# Fitting an antibody to the mobile domain of a Nocardia protein

A surface that mixes exposed hydrophobic groups with acidic side chains poses a chemical problem: a binder must cover the former without leaving the latter buried and unpartnered. The target here was a PEP-utilising enzyme mobile domain-containing protein from Nocardia, and the binder was an antibody Fv. All structures and outcomes described below were computed, and none was confirmed by experiment.

Target sequence: MPEAPIVTGVAASRGVVAGPVRLVRGVDDFDVVEPGDVIVCRVTDPSWTALFGVAAAVVTETGGILSHAAIVAREFGIPAVVAAEGAMETLANHRNISVDGTKGHVHAARSTHH

Starting antibody: VH: EVQLQQSGAEIVRSGASVKLSCAASGFKKKVYVIHWVKQRPEQGLEWIGWILHGFSFPAYAPKFQGKATMTADTSSNTAYLQLSRLTSEDTAVYFCNGEFFTSDSPENRYWGQGTTLTVSS VL: DVLMTQTPLSLPVSLGDQASISCRSSQSLLDSDLNYLLEWYLQKPGQSPKLLIYKASNRASGVPDRFSGSGSGTDFTLKISRVEAEDLGVYYCFQHLVLSATFGGGTKLEIK

In silico complex, binder last:
Amino acid sequence: MPEAPIVTGVAASRGVVAGPVRLVRGVDDFDVVEPGDVIVCRVTDPSWTALFGVAAAVVTETGGILSHAAIVAREFGIPAVVAAEGAMETLANHRNISVDGTKGHVHAARSTHH
Amino acid sequence: EVQLQQSGAEIVRSGASVKLSCAASGFKKKVYVIHWVKQRPEQGLEWIGWILHGFSFPAYAPKFQGKATMTADTSSNTAYLQLSRLTSEDTAVYFCNGEFFTSDSPENRYWGQGTTLTVSS
Amino acid sequence: DVLMTQTPLSLPVSLGDQASISCRSSQSLLDSDLNYLLEWYLQKPGQSPKLLIYKASNRASGVPDRFSGSGSGTDFTLKISRVEAEDLGVYYCFQHLVLSATFGGGTKLEIK
């Protein structure tokens, strides 16, 4: 049975990837970002562009297919979901997520099978 | 408080390589961006690329791919710009510009003093 | 690449004049947070560039209020209400909306 997405938005940059949730509320969170994190934020500032280069994927609450976050994610070739209303609050409860930038869906990361 | 100190002027033969440095001080956080900017004599500013310090992750303007190599040493807070196969077109002043993220500053950019590179035949 | 076109290339003035410098981008500089990602710099001879305006209209710390930035979309203007000798130099606009940032070609503000 396929699981329903926990967050939906606009498909901004194609691909599917899983990684740890990294909420970035502002510059005070930059030092805790690790390579391969899924960056989850409300909106981006252009100064955040370099940070996306080490991310596995990006999820933003605002924006559209022509937003700064969407453009940069495509340039880095990483999956992105934008206009994902409520993403910060919802994804705060998850350690790992799967971002489907092709469909605009975010899922909880699946457990490893035995 | 934040300061960027660049390495001294260089005179280098055509065909050689050179490595310029930009050392940051007065900043507590590990993550910041160093931009590199070229200015040929009597000409405008030209963006080379940036490097995300802390991760040593660079990005280049298309014109400088293959010409410039940016690296960083996180232990010394120093970014480097290496230029290869030098020609007279590489004679310029090279600036570094630091983008240092603070929650309470409307400006977050600091400039080094520039390094003059002269490429001789 | 986003092309940045500045006009004029040279702007001769008398001290006390108003000066106006134009910058046009090949695409909108509006980000998803409704900011225009356009900066203005002044470079005096032999010096590093100095930030004057960020996000199209905000003065950087220590910049006199005779400097103002305006514009939207693709068209931006830097104005100096009363030019002083310390304002002479080359002005650059700079966009950083996309990964490959670009400078305008520069406008030299000089005495008639």

Residues were numbered sequentially along each chain, without an antibody numbering scheme. In the starting model, the heavy chain covered target F30, A50, V54 and F76, while the light chain lay against target P46, H68 and E75. Each mutant was made from, and compared with, the parent sequence, meaning the best design up to that point.

## 1. Light-chain D31Y

The binder with light-chain D31Y was predicted to outbind the parent sequence. In CDR-L1, the aspartate had only grazed target P46 and H68. Tyrosine rested against both and formed a hydrogen bond with H68, backbone to backbone. The edit also removed a negative charge near target D45, so either packing or reduced repulsion could have helped. It was carried forward.

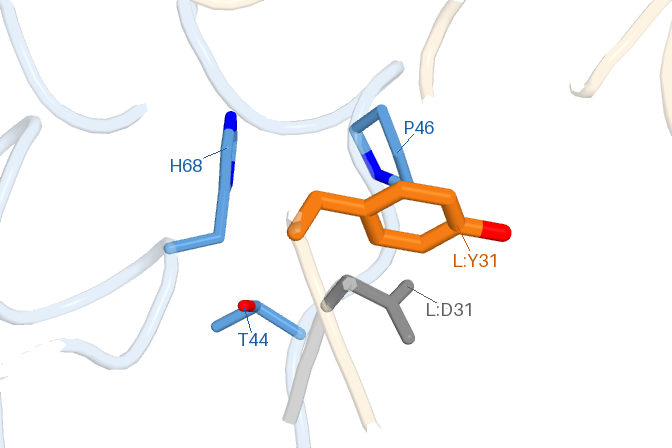
Light-chain D31Y, with the old side chain in gray, the new one in orange, and target T44, P46 and H68 in blue. Dashes in these pictures mark polar contacts in a single prediction; only those that persist from model to model count as bonds in the text.

## 2. Light-chain L30Q + L37F

The light-chain L30Q + L37F substitutions enhanced predicted affinity for the target. Position 30 of CDR-L1 made no lasting contact before or after. At position 37, leucine had touched target P46, whereas phenylalanine reached S47 as well. Aromatic rings often stack well on proline, which may have offset the loss of a salt bridge between light-chain K55 and target D45. Neither edit could be credited separately, and both were kept.

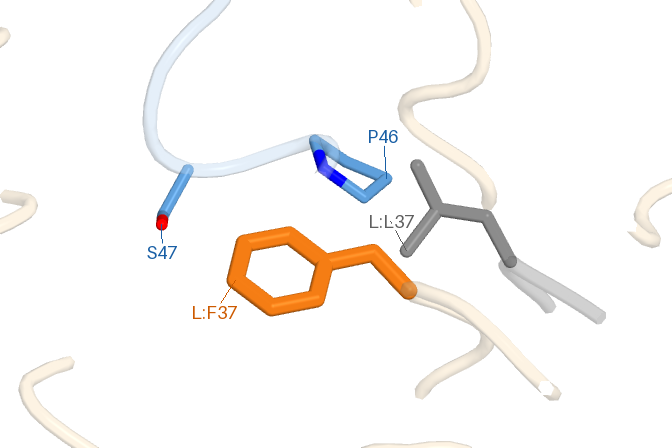
Light-chain L37F beside target P46 and S47.

## 3. Heavy-chain G54K

With heavy-chain G54K, the binder was predicted to hold the target more firmly. The CDR-H2 glycine had made no stable contact, but lysine formed a salt bridge with target E34. Its long, positively charged side chain probably helped by reaching an acid that glycine could not. The edit joined the parent sequence.

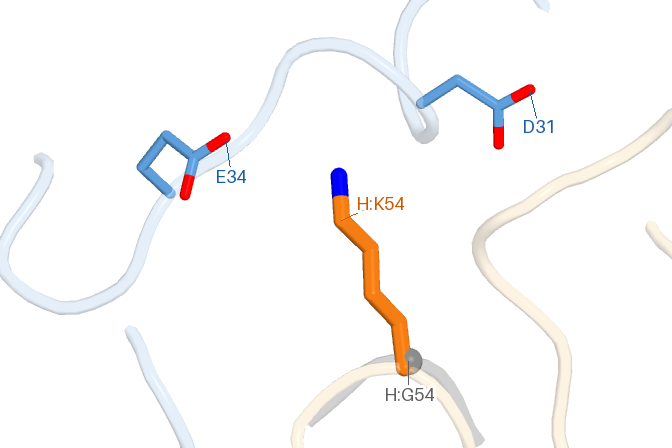
Heavy-chain G54K with target D31 and E34.

## 4. Heavy-chain N108Q

The binder with heavy-chain N108Q roughly matched the parent sequence in predicted affinity. Neither amide engaged the target from this CDR-H3 position, so an extra methylene group presumably had little to act on. Asparagine was retained.

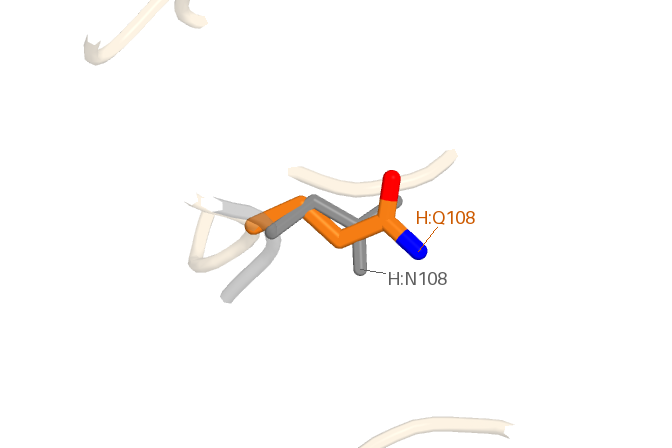
Heavy-chain N108Q, with no target residue near enough to be drawn.

## 5. Light-chain F37L + L99F

The light-chain F37L + L99F substitutions reduced computed affinity. Leucine at position 37 still touched target P46, though without an aromatic face. In CDR-L3, L99 had leaned on target F76 and hydrogen-bonded through its backbone to target E75. Phenylalanine contacted both residues but lost that bond, perhaps because its bulk displaced the loop. Either edit could have been responsible, and neither was kept.

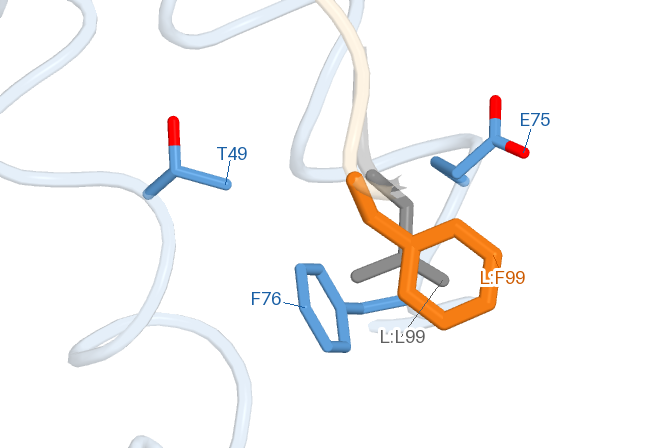
Light-chain L99F near target T49, E75 and F76.

## 6. Light-chain Y31V

With light-chain Y31V, the modelled binder held the target about as firmly as before. Valine gave up the tyrosine's contacts with target D45, P46 and H68, including the backbone hydrogen bond, and settled against S67. Meanwhile, light-chain F37 reached target H68 and light-chain H96 met target P46.

The ring therefore seemed dispensable, suggesting that the first mutant had benefited at least partly from losing the aspartate. Tyrosine stayed in the parent sequence.

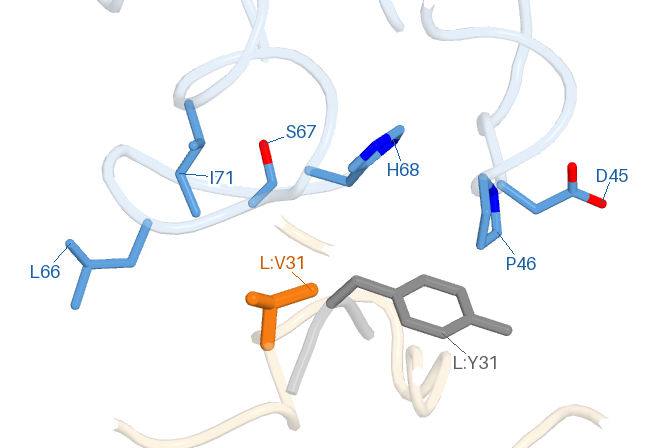
Light-chain Y31V among target D45, P46, L66, S67, H68 and I71.

## 7. Heavy-chain V31H + light-chain Y31S

The binder with heavy-chain V31H + light-chain Y31S was predicted to underperform the parent sequence. In CDR-H1, histidine preserved the valine's contacts with target F30 and D31 and added a hydrogen bond to the F30 backbone. In CDR-L1, serine touched target S67 and H68 but lost D45, P46 and the backbone bond to H68. Both edits made a contact residue more polar, which may have raised the cost of shedding water, but their effects could not be separated. Both were discarded.

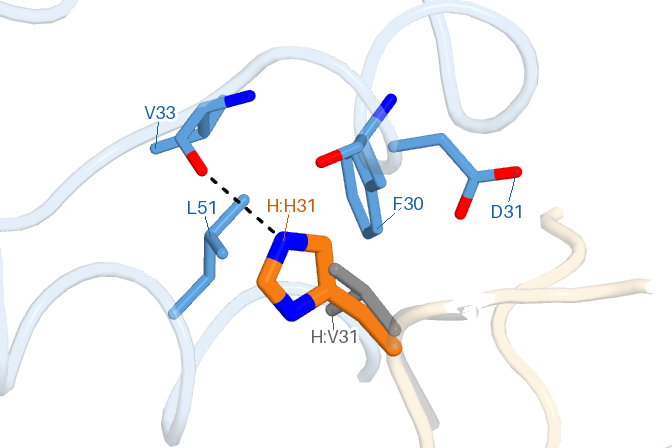
Heavy-chain V31H with target F30, D31, V33 and L51.

## 8. Heavy-chain L52F + light-chain F37L

The heavy-chain L52F + light-chain F37L substitutions sharply reduced predicted affinity. The CDR-H2 leucine had fitted against target A50 and V54, whereas phenylalanine lay against A50 and L51. Light-chain position 37 kept its contact with target P46. Elsewhere, heavy-chain K30 lost its hold on target D31, although heavy-chain K29 gained salt bridges to target D28 and D31.

This rearrangement suggested that the larger ring at position 52 had shifted the heavy chain, but removing the light-chain ring may also have contributed. The parent sequence was unchanged.

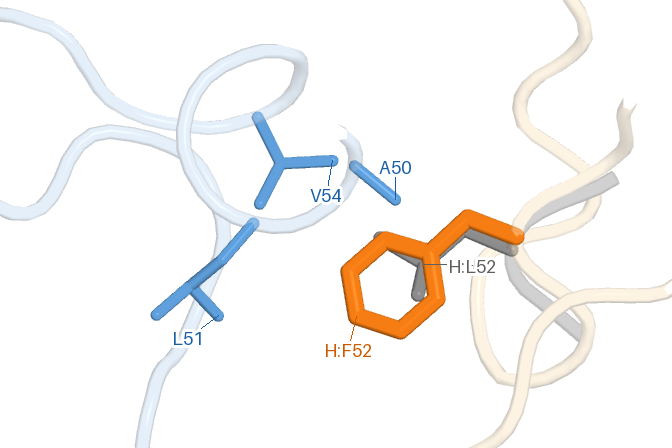
Heavy-chain L52F beside target A50, L51 and V54.

## 9. Heavy-chain K28R + S103A

With heavy-chain K28R + S103A, the binder was expected to hold the target about as firmly as the parent sequence did. Lysine and arginine alike only brushed target D31 from CDR-H1. In CDR-H3, alanine lost the serine's hydrogen bond to target D28, but heavy-chain K29 formed a salt bridge with that acid, possibly compensating. Neither edit was adopted from this mutant.

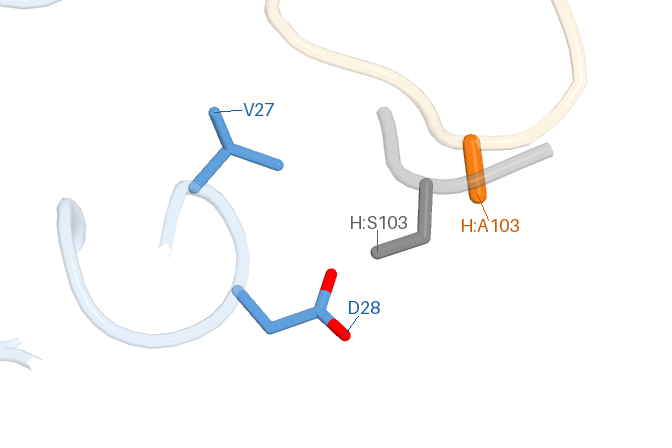
Heavy-chain S103A near target V27 and D28.

## 10. Heavy-chain F55M

The binder with heavy-chain F55M fell far short of the parent sequence in predicted affinity. The CDR-H2 phenylalanine had rested on target P35 and V54. Methionine touched both and reached target V33 too, so the contacts alone did not explain the loss. A flat, rigid ring may have covered this patch better than a flexible chain could. Phenylalanine was retained.

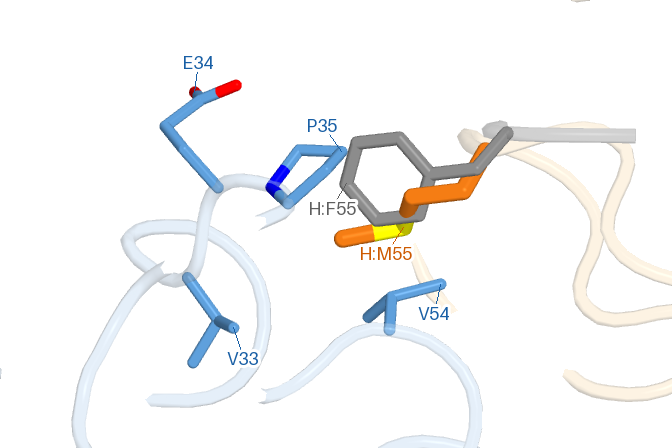
Heavy-chain F55M with target V33, E34, P35 and V54.

## 11. Light-chain H96L + L99V

The light-chain H96L + L99V substitutions enhanced modelled affinity. In CDR-L3, histidine had skimmed target P46 and T49, and its leucine replacement skimmed only P46. Valine at position 99 preserved both the backbone hydrogen bond to target E75 and the contact with F76, while fitting more closely against E75. A compact side chain may have suited this helix surface, although the pairing left the credit uncertain. Both edits were carried forward.

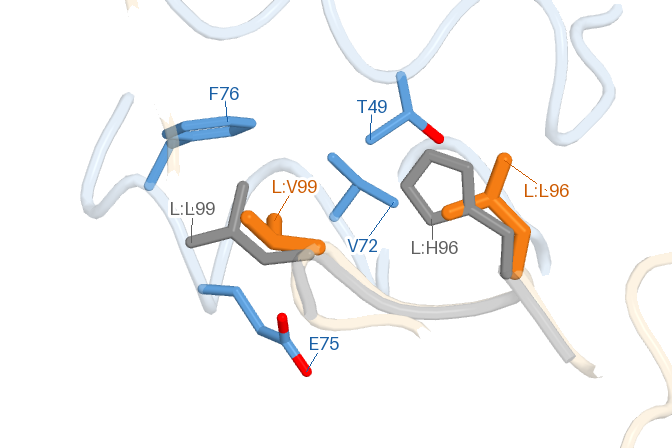
Light-chain H96L + L99V with target T49, V72, E75 and F76.

## 12. Heavy-chain F55M + light-chain Y31V

With heavy-chain F55M + light-chain Y31V, the binder was predicted to hold the target less firmly. Methionine again added target V33 to the contacts with P35 and V54, while valine exchanged target D45 and P46 for H68. Tested singly on an earlier parent sequence, Y31V had been neutral and F55M very damaging, making methionine the likelier cause. Neither edit was kept.

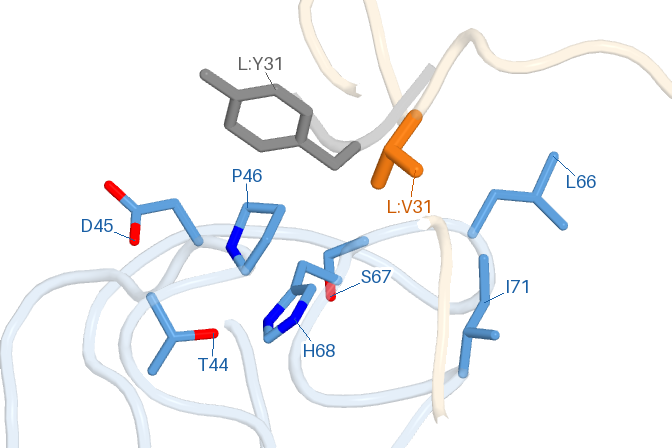
Light-chain Y31V among target T44, D45, P46, L66, S67, H68 and I71.

## 13. Heavy-chain V31I

The binder with heavy-chain V31I about equalled the parent sequence in computed affinity. Isoleucine kept the contact with target F30 and the backbone hydrogen bond to target D31, though it no longer pressed against that aspartate. This CDR-H1 position apparently tolerated an extra carbon without profiting from it. Valine remained.

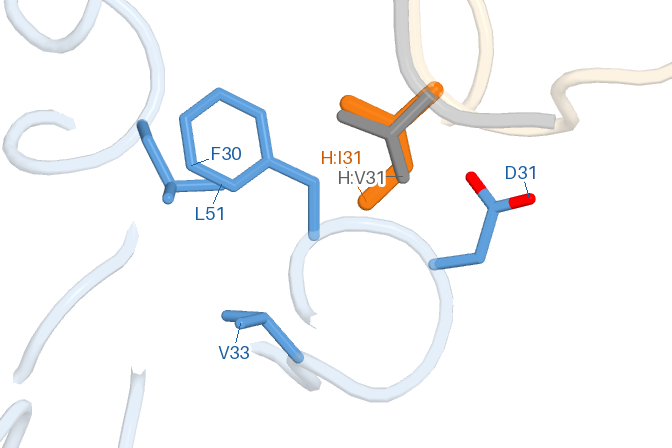
Heavy-chain V31I beside target F30, D31, V33 and L51.

## 14. Heavy-chain K28R + light-chain Y31T + L96P

The heavy-chain K28R + light-chain Y31T + L96P substitutions enhanced predicted affinity. Arginine, like lysine, scarcely reached target D31. Threonine lay against target S67, where tyrosine had covered D45 and P46, and proline turned the leucine's glancing contact with target P46 into a close one.

Next to the threonine, light-chain S32 gained hydrogen bonds to the backbone of target G64 and L66, suggesting that CDR-L1 had settled closer to that loop. Heavy-chain L52 also reached target L51. No single edit could be given the credit, and all three were kept.

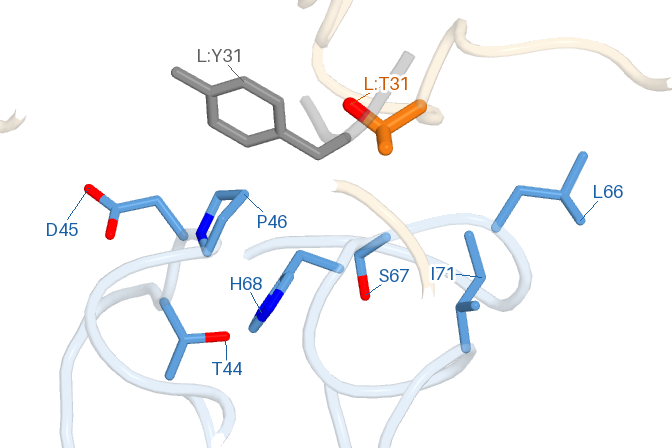
Light-chain Y31T among target T44, D45, P46, L66, S67, H68 and I71.

## 15. Heavy-chain S103Q

With heavy-chain S103Q, the modelled binder held the target about as firmly as before. In this parent sequence, the CDR-H3 serine only grazed target V27, and the longer glutamine did no more. The position appeared peripheral, and serine was retained.

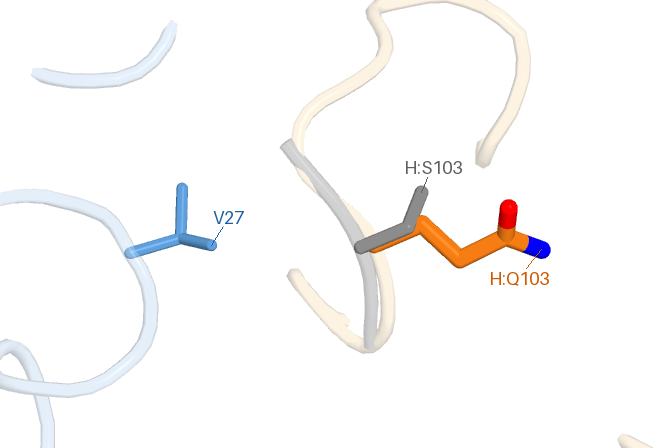
Heavy-chain S103Q near target V27.

## What the predictions favored

Mutant 14 was the best design overall, with predicted binding far better than that of the starting antibody. It carried heavy-chain K28R + G54K and light-chain L30Q + D31T + L37F + H96P + L99V.

Final antibody: VH: EVQLQQSGAEIVRSGASVKLSCAASGFRKKVYVIHWVKQRPEQGLEWIGWILHKFSFPAYAPKFQGKATMTADTSSNTAYLQLSRLTSEDTAVYFCNGEFFTSDSPENRYWGQGTTLTVSS VL: DVLMTQTPLSLPVSLGDQASISCRSSQSLQTSDLNYFLEWYLQKPGQSPKLLIYKASNRASGVPDRFSGSGSGTDFTLKISRVEAEDLGVYYCFQPLVVSATFGGGTKLEIK

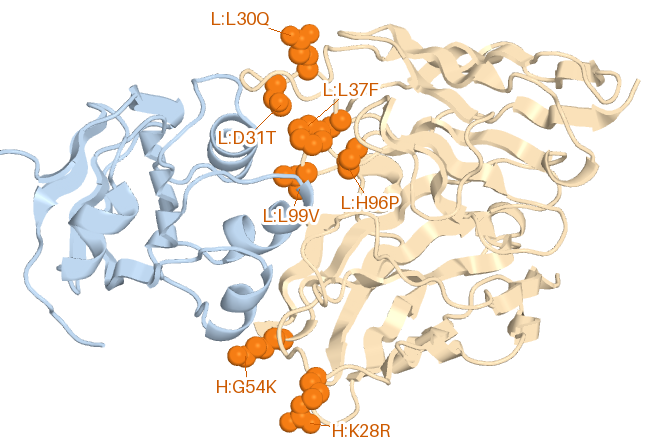
The final complex, with the target in pale blue, the binder in pale orange, and side chains that differ from the start as orange spheres.

The predictions favored a hydrophobic heavy-chain core. Heavy-chain W50, L52, F55 and F57 together covered target P35, A50, L51, V54 and F76, while heavy-chain V31 and F101 met target F30. The clearest preference was for phenylalanine over methionine at heavy-chain position 55, whereas position 31 accepted valine or isoleucine. Heavy-chain W50, F57 and F101 were never varied, so their importance was inferred from contacts alone. Around this core, lysines suited the acidic rim: heavy-chain K54 paired with target E34, and heavy-chain K29 with target D28.

On the light chain, the favored designs had an uncharged residue at position 31, with threonine accompanying the hydrogen bonds from S32 to the target loop around G64 and L66. Light-chain F37 and P96 set their rings against target P46, and a compact V99 touched target F76 while keeping its backbone bond to E75. The threonine and these last three residues were all introduced in combination with other edits.

The predictions argued against methionine at heavy-chain position 55 and aspartate at light-chain position 31. More tentatively, because the edits came in pairs, they disfavored phenylalanine at heavy-chain position 52 or light-chain position 99, leucine at light-chain position 37, and heavy-chain H31 together with light-chain S31. Edits at the peripheral heavy-chain positions 103 and 108 offered no predicted gain.